# Nanobody replacements against a SnoaL-like protein

The target is a SnoaL-like domain-containing protein from Actinomycetes.

Target sequence: MTDQTDRQDISDVLVRYATGIDRRDWPLFRTVFTDDCELDYGEIGTWHGVDAVVDFMVSAHEMAGHTLHRITNQAIDAHGDTATARAYVDALIMAPDNTSGVNAVGFYDDEFVRTDAGWRIRRRRFTTVLVRTVRP

Starting nanobody, numbered sequentially rather than by an antibody scheme: QLQLVESGGGLVQAGGSLRLSCTASGSTSAMGWFRQGPGKEREFVAVIYLYNGEIYYVDSVKGRFTISRDNAKNTLYLQMNSLKSEDTAVYYCAAVGKYNGRSRKYWGKGTRVTVSS

Structure prediction before any mutation:
């Protein structure tokens, strides 16, 4: 596979992350990560293994109203069967009536590995830039 | 299966107060109150997200209702003050919880609140 193909596939994983959450498609979301993944979201929490990650994401989003995760400014560096990426995340997570919620903005720093099923995130660090209340 | 048991409903005069409770049989990560009035669809009332502590209310209850949680008891509360006839509804507890390794949303059977004029 060329580096250009790998970059597109890795970008597709980042998009699938957002799609899985925003549609509450947890089987799809699970395919973003390796089974042994590690996520570090700072004061929000840390999780080891894809089961823990899915459980947290369900807890944060299942009772939400609309959610929208934008994954932008993707800087991807792929070398053989591993890659790193930095992306910006801009997420809206609304209360069930969609009138107020939170806007979380920050960075994902991700480590990817190529598996038999394609590229997956093995390690993620989320760095918060801003968390603010969204009101009518 | 996670079980949610509501209590505290009853008959109260307008202007009065009630406190609803919802006890969960296991760990929860988000909990909230919804209500269904006569002939209406179920509507959101209040929610607390445990991962960040954020609390949201529907506008019609802001300043009158307060949601809170006792984490040690897995119990969610809804303090309802200055009750109005339009608050008459069956109030349902909802939670996201884990059972047999799977997280999903659960509903209580509800507790009836009747506000008389």
């Amino acid at each position: 596979m060329t580096d250009q193909t790998d970059r597109q596939d890795i970008s597709d994983v980042l998009v699938r992350y957002a799609t899985g959450i925003d549609r509450r498609d947890w089987p799809l979301f699970r395919t973003v990560f390796t089974d042994d993944c590690e996520l570090d979201y700072g004061e929000i929490g840390t999780w080891h293994g894809v089961d823990a990650v899915v459980d947290f994401m369900v807890s944060a989003h299942e009772m939400a109203g609309h959610t929208l995760h934008r994954i932008t400014n993707q800087a991807i560096d792929a070398h053989g069967d591993t890659a790193t990426a930095r992306a910006y995340v801009d997420a809206l997570i609304m209360a069930p009536d969609n009138t107020s919620g939170v806007n979380a903005v920050g960075f994902y720093d991700d480590e990817f590995v190529r598996t038999d099923a394609g590229w997956r995130i093995r390690r993620r660090r989320f760095t918060t830039v801003l968390v603010r209340t969204v009101r009518p | 299966q996670l079980q949610l048991v509501e209590s505290g409903g009853g008959l109260v005069q307008a202007g009065g107060s009630l406190r609803l409770s919802c006890t969960a049989s296991g760990s929860t990560s988000a909990m909230g109150w919804f209500r269904q009035g006569p002939g209406k669809e179920r509507e959101f009332v209040a929610v607390i997200y445990l991962y960040n502590g954020e609390i949201y209310y529907v506008d019609s209850v802001k300043g009158r209702f307060t949601i809170s949680r006792d984490n040690a008891k897995n119990t969610l509360y809804l303090q309802m003050n200055s009750l109005k006839s339009e608050d008459t509804a069956v109030y349902y507890c909802a939670a996201v919880g884990k059972y047999n390794g799977r997280s999903r949303k659960y509903w209580g059977k509800g507790t009836r609140v009747t506000v008389s004029s």

All structures and binding effects described here come from prediction, and none is measured.

## The binder loops facing target residues 55 to 64

Round 1 changes binder Tyr49 to Trp and Glu54 to Ser, both in the second binding loop, CDR2. The design scores far above the start and becomes the incumbent. Tyr49 hydrogen-bonds to the backbone of target Met63, whereas Trp49 bonds to the backbone of target Ser59 and Ala60 and lies against Ala60, Met63 and Ala64. Binder Ala94 also reaches that methionine. Glu54 only grazes target Val102 and Ser54 has no lasting contact, so the larger ring is the likelier cause, though neither replacement is tested alone.

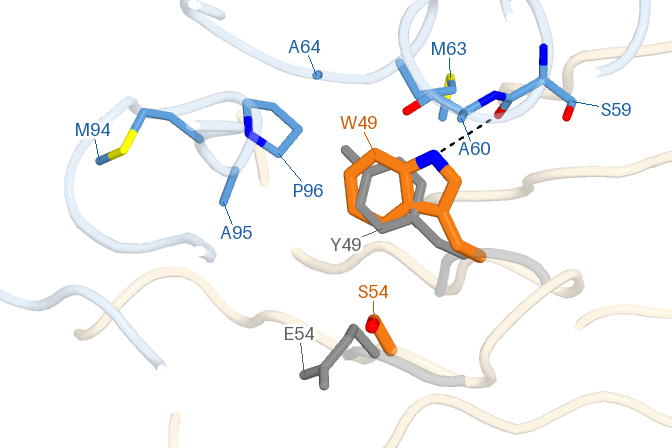
Binder Tyr49 to Trp and Glu54 to Ser, with old side chains gray, new ones orange, and target residues including Ser59, Ala60, Met63 and Ala64 blue. Each close-up shows one of several predicted models, with close polar atoms joined by dashes; a bond that most other predictions lack is treated as absent in the text.

Round 2 changes binder Ala30 to His in CDR1 and Ser103 to His in CDR3. The predicted effect is strongly negative, and the incumbent stays. Ala30 rests on target Met63, and Ser103 hydrogen-bonds to target Asp55 and touches Val58. The variant cannot be placed reliably on the target. Crowding is plausible, but either histidine could be responsible.

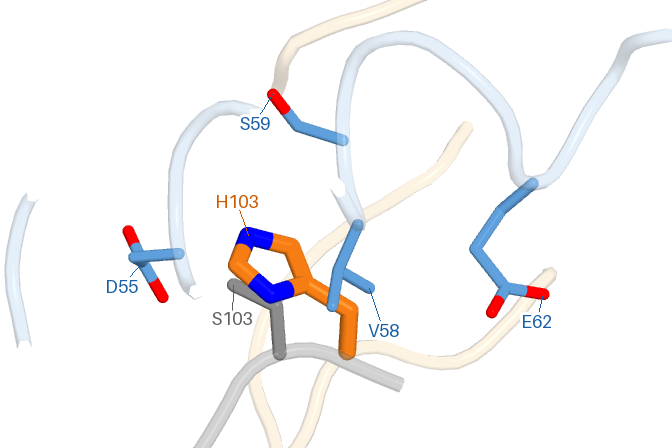
Binder Ser103 to His, beside target Asp55, Val58, Ser59 and Glu62.

Round 3 takes binder Tyr51 to Met in CDR2. It is expected to be a much weaker binder and is dropped. The tyrosine spans target Ile44, Phe56 and Ala60, while methionine reaches only the phenylalanine. Binder Ala94 and Lys105 also leave target Met63. A flexible chain seems to cover this nonpolar patch less well than a broad ring.

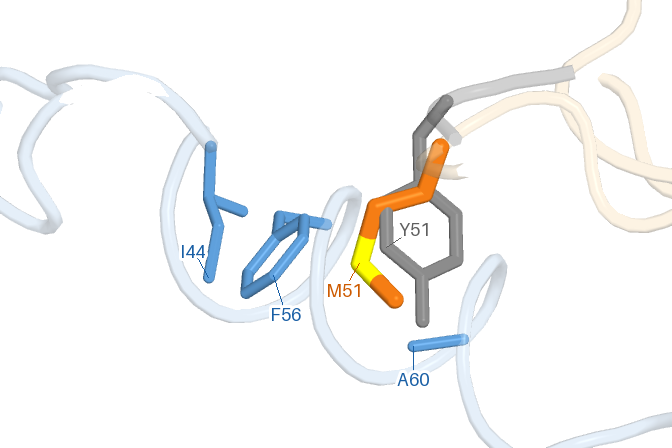
Binder Tyr51 to Met, with target Ile44, Phe56 and Ala60.

## The target surface around Ala95 and Met63

Round 4 changes binder Tyr56 to Phe, just past CDR2. It scores above the incumbent and takes its place. The ring keeps its contacts with target Ala95, Ser100 and Gly101 and adds Val102, perhaps settling closer without its hydroxyl. Binder Trp49 gains target Ile93 and trades its backbone hydrogen bond with Ser59 for one with Met63. Binder Ser29 now bonds to the backbone of target Ser59 instead of resting against that residue.

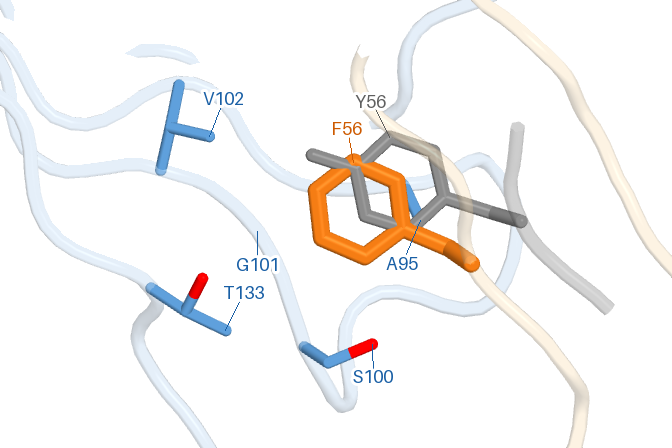
Binder Tyr56 to Phe, near target Ala95, Ser100, Gly101 and Val102.

Round 5 changes binder Tyr99 to Asp in CDR3. The predicted effect is neutral, so Tyr99 stays. Neither residue holds a contact with the target, which may explain why such different chemistry is tolerated.

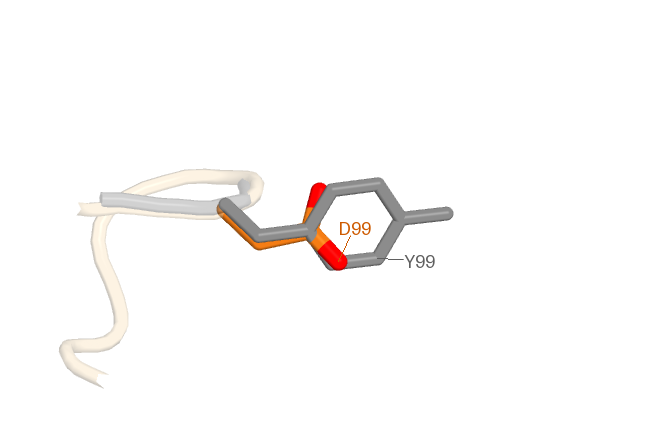
Binder Tyr99 to Asp, with no target residue close enough to draw.

Round 6 takes binder Ala30 to Trp, which scores below the incumbent and is not kept. Alanine touches only target Met63, while tryptophan adds Ala60, Ala64 and backbone hydrogen bonds to Ser59 and Ala60. However, binder Trp49 loses target Ala64 and bonds to the Ala60 backbone in place of Met63. The tryptophans appear to compete for one surface, so added contacts come at a neighbour's expense.

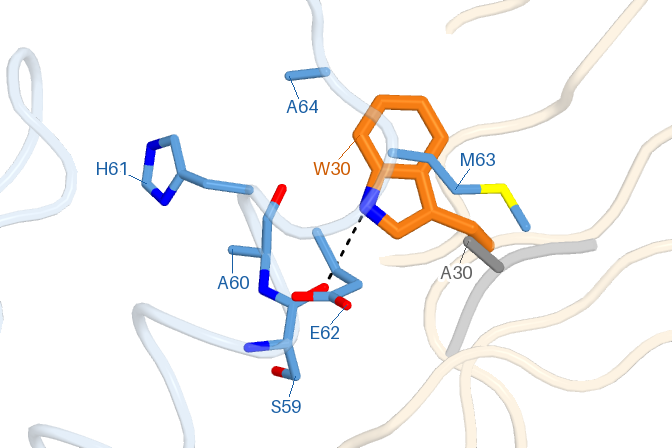
Binder Ala30 to Trp, along target Ser59 through Ala64.

Round 7 changes binder Phe56 to Thr. The predicted effect is strongly negative, and Phe56 remains. Threonine keeps target Ser100 but gives up Ala95, Gly101 and Val102, presumably being too short to span them. Binder Ser29 and Trp49 lose their hydrogen bonds to the target backbone, and new contacts from binder Leu50 to target Phe56 and Ala60 evidently do not compensate.

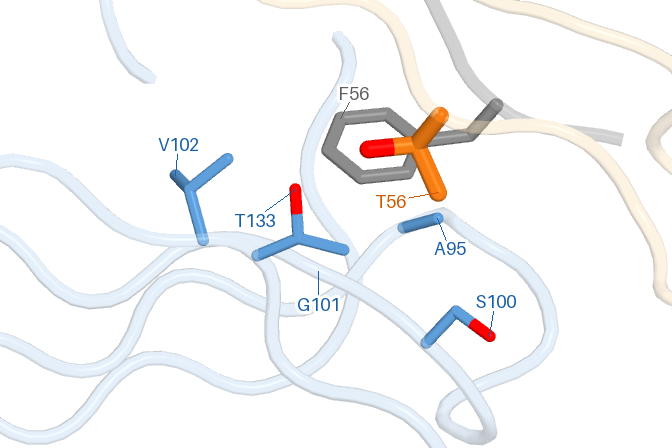
Binder Phe56 to Thr, near target Ala95, Ser100, Gly101 and Val102.

Round 8 changes binder Trp49 to Ile. It scores far below the incumbent and is discarded. Tryptophan bonds to the backbone of target Met63 while covering Ala64, Ile93, Met94 and Ala95, but isoleucine merely brushes Ile93. Hydrophobicity alone seems insufficient, since isoleucine lacks both the ring's reach and its hydrogen-bond donor.

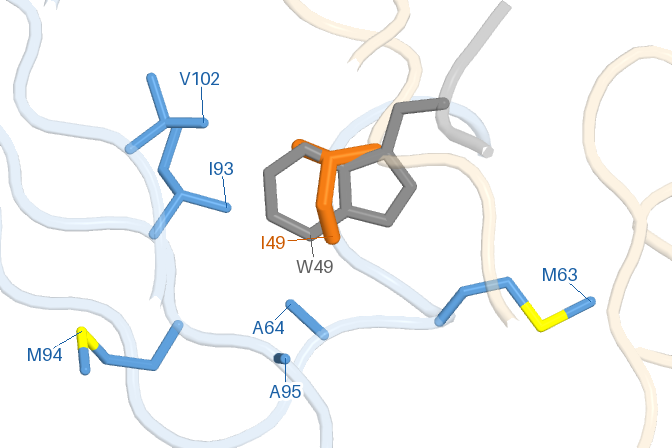
Binder Trp49 to Ile, among target Met63, Ala64, Ile93, Met94 and Ala95.

Round 9 combines binder Gly32 to Ile, in the strand after CDR1, with Phe56 to Gln. A much weaker binder is expected, and neither is kept. Ile32 presses on target Met63, which glycine hardly reaches, while binder Ala30 and Val47 lose it. Gln56 hydrogen-bonds to the backbone of target Ala95 and Gly101 but gives up Ser100 and Val102. Crowding at the methionine, loss of the ring, or both could explain the result.

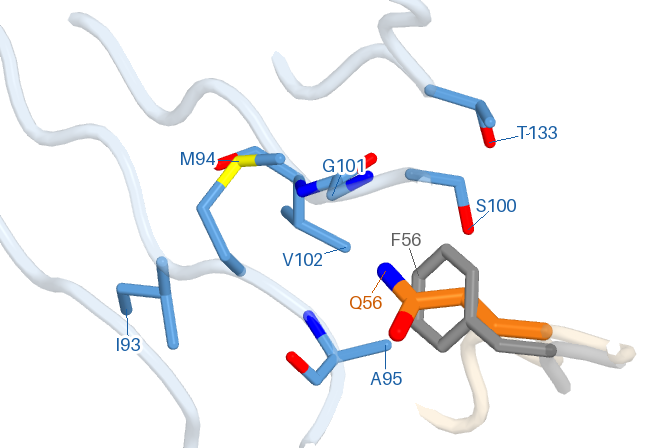
Binder Phe56 to Gln, near target Ala95, Ser100, Gly101 and Val102.

## The target helix from Asp55 to Ala60

Round 10 pairs binder Tyr51 to Val with Gly101 to Lys in CDR3. The pair scores far below the incumbent and is dropped. Val51 touches target Ser59 rather than Ala60, and binder Trp49 loses target Ile93, Met94 and its bond to Met63. Gly101 grazes target Asp55, yet lysine forms no lasting contact despite its opposite charge. Round 3 makes the lost ring a likely cause, though lysine may contribute.

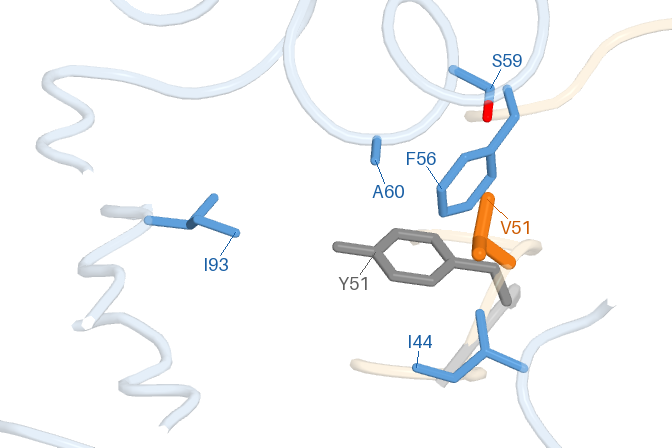
Binder Tyr51 to Val, with target Ile44, Phe56, Ser59 and Ala60.

Round 11 takes binder Ser103 to Thr. It scores level with the incumbent, which stays. Serine's hydrogen bonds to target Asp55 disappear, while threonine keeps target Ser59 and adds Val58. Binder Phe34 and Ala94 gain target Met63. Extra nonpolar contact may offset the lost bonds.

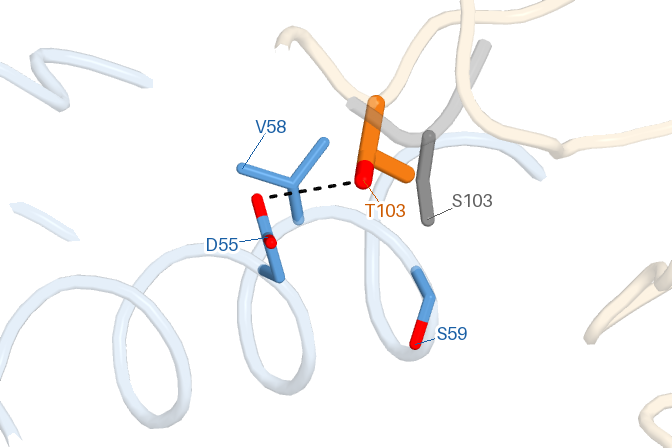
Binder Ser103 to Thr, beside target Asp55, Val58 and Ser59.

Round 12 changes binder Arg102 to Lys in CDR3. The prediction is essentially unchanged, and Arg102 is retained. Both side chains are positive and only skim target Asp55, so the interface probably sees little difference.

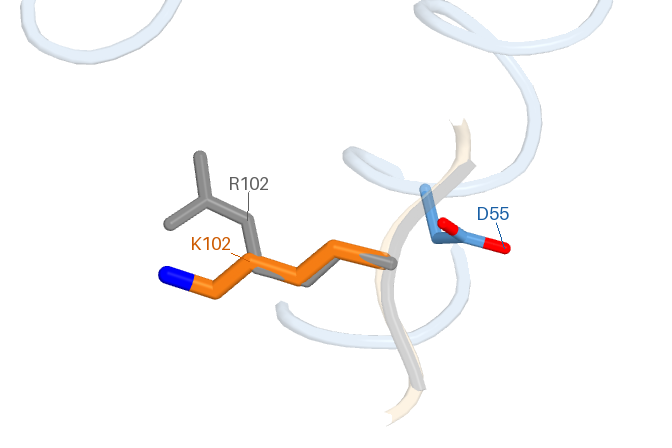
Binder Arg102 to Lys, beside target Asp55.

## The binder framework facing target Met63 and residues 95 to 102

Round 13 changes binder Phe56 to Ser. This is expected to be a much weaker binder, so the incumbent holds. Serine makes only glancing contact with target Ala95, Ser100 and Gly101 and misses Val102. Binder Trp49 loses target Ile93, Met94 and its bond to Met63, although binder Tyr57 gains a backbone hydrogen bond to target Ser100. The ring at position 56 may help seat the tryptophan as well as cover its own patch.

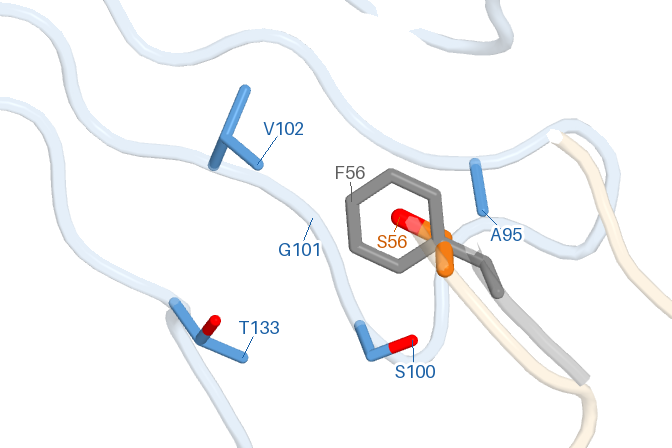
Binder Phe56 to Ser, near target Ala95, Ser100, Gly101 and Val102.

Round 14 changes binder Ser29 to Thr in CDR1 and Val47 to Leu just before CDR2. The predicted effect is negative, and both are set aside. Leucine keeps valine's contact with target Met63 and adds Pro96, but threonine loses serine's hydrogen bond to the backbone of target Ser59. That loss may outweigh the gain, though the replacements cannot be judged separately.

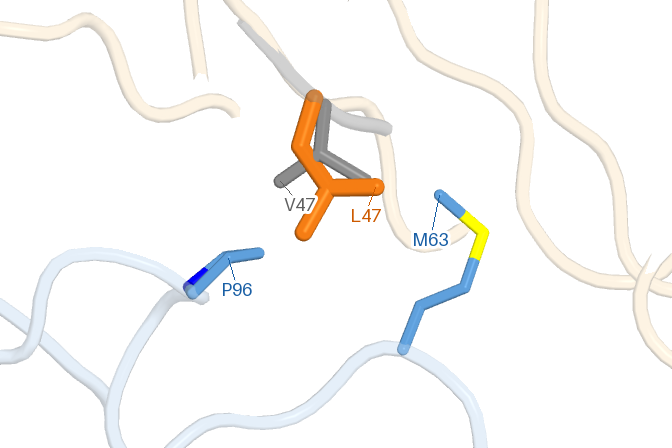
Binder Val47 to Leu, with target Met63 and Pro96.

Round 15 takes binder Gly32 to Asn, which scores far below the incumbent and is rejected. Like glycine, asparagine scarcely meets target Met63, and it only brushes Pro96. Binder Val47 loses the methionine, and Ser29 and Trp49 lose their bonds to the target backbone. Together with round 9, this suggests that a side chain here disturbs its neighbours' fit.

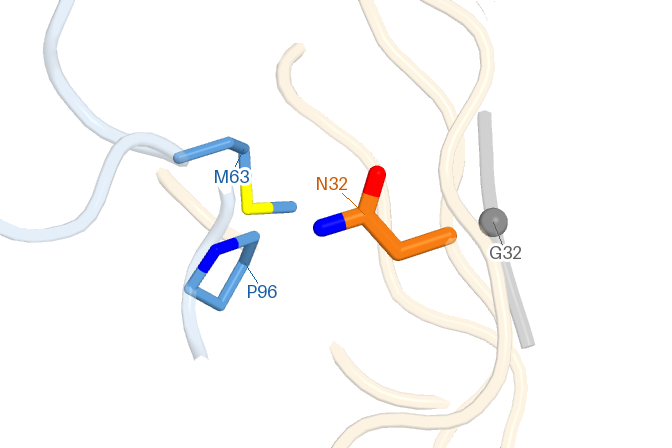
Binder Gly32 to Asn, with target Met63 and Pro96.

## The binding loops and the interface rim

Round 16 changes binder Gly101 to Asn. The predicted effect is neutral, and glycine stays. Either residue only grazes target Asp55, consistent with a peripheral position that has room to spare.

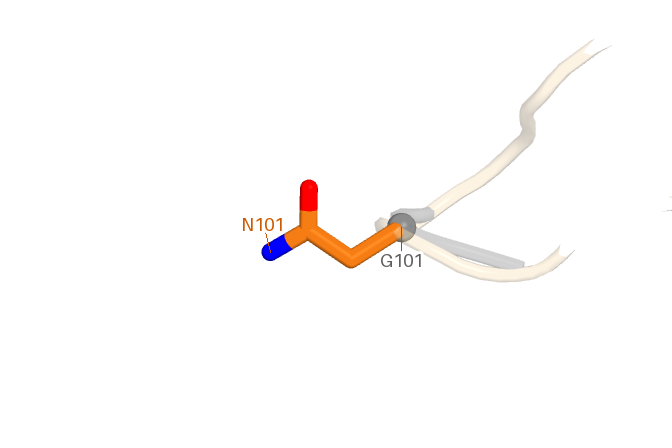
Binder Gly101 to Asn, with no target residue near enough to show.

Round 17 changes binder Asn52 to Thr in CDR2. It is expected to be a stronger binder and becomes the incumbent. Neither residue has a lasting target contact, so direct contacts do not explain the gain. Neighbouring Tyr51 adds target Ile44 and a hydrogen bond to target Ser59, and binder Ser29 also settles against that serine. Threonine may act by adjusting the loop's shape.

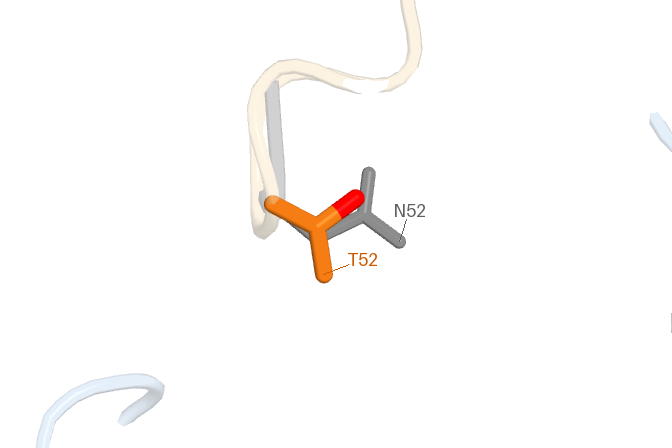
Binder Asn52 to Thr, with no target residue close enough to draw.

Round 18 takes binder Ala30 to Leu. It scores far below the incumbent, and alanine is retained. Both residues touch target Met63, but with leucine, binder Val47 loses that methionine and binder Ser29 loses its hold on target Ser59. As in round 6, bulk here appears to displace neighbouring contacts.

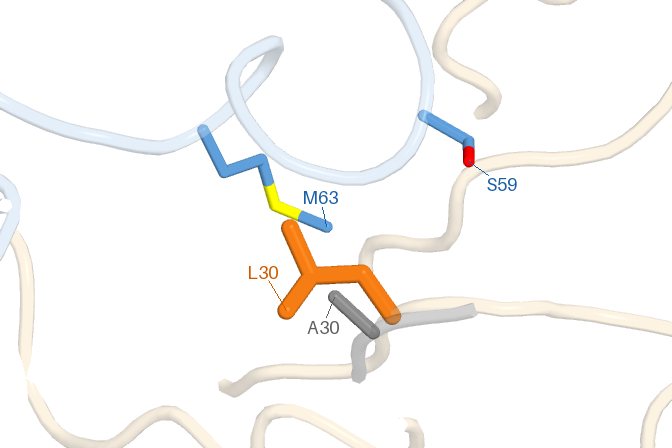
Binder Ala30 to Leu, beside target Ser59 and Met63.

## The whole interface

The best design is the incumbent from round 17, which scores far above the start and has a confidently predicted interface. It carries Tyr49 to Trp, Asn52 to Thr, Glu54 to Ser and Tyr56 to Phe.

Final sequence: QLQLVESGGGLVQAGGSLRLSCTASGSTSAMGWFRQGPGKEREFVAVIWLYTGSIFYVDSVKGRFTISRDNAKNTLYLQMNSLKSEDTAVYYCAAVGKYNGRSRKYWGKGTRVTVSS

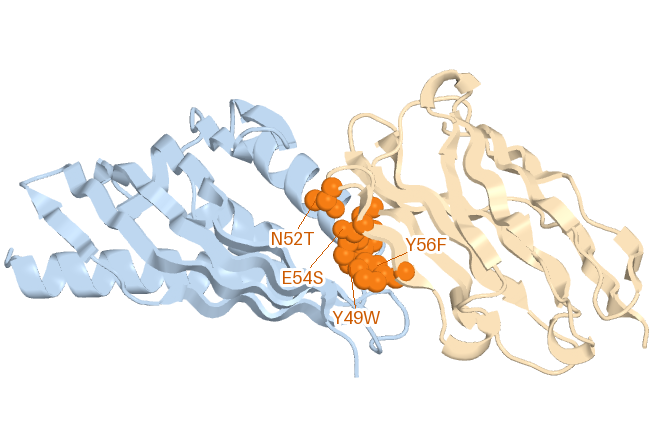
The final complex, with the target pale blue, the binder pale orange, and side chains that differ from the start as orange spheres.

The predictions favor aromatic side chains at binder positions 49, 51 and 56. Trp49 bonds to the backbone of target Met63 and covers Ala64, Ile93, Met94, Ala95 and Val102. Tyr51 lies on target Ile44, Phe56 and Ala60 and bonds to Ser59. Binder Phe56 covers target Ala95 and Ser100 through Val102, where it scores above tyrosine and far above serine or threonine.

Around these rings, binder Ala30, Val47, Val96 and Lys105 enclose target Met63, and binder Phe34 and Phe44 meet target Pro96. Polar contacts come from binder Ser29, bonded to the backbone of target Ser59, and from binder Lys98 and Ser103, which give target Asp55 a salt bridge and hydrogen bonds respectively. Threonine does about as well as serine at binder position 103 and is preferred to asparagine at 52. The single replacements tried at binder positions 99, 101 and 102 make little difference.

Above all, the predictions favor keeping binder positions 30 and 32 small, and avoiding short or flexible substitutes for the rings. They also argue against bulk that adds contacts of its own while dislodging the residues already fitted around target Met63.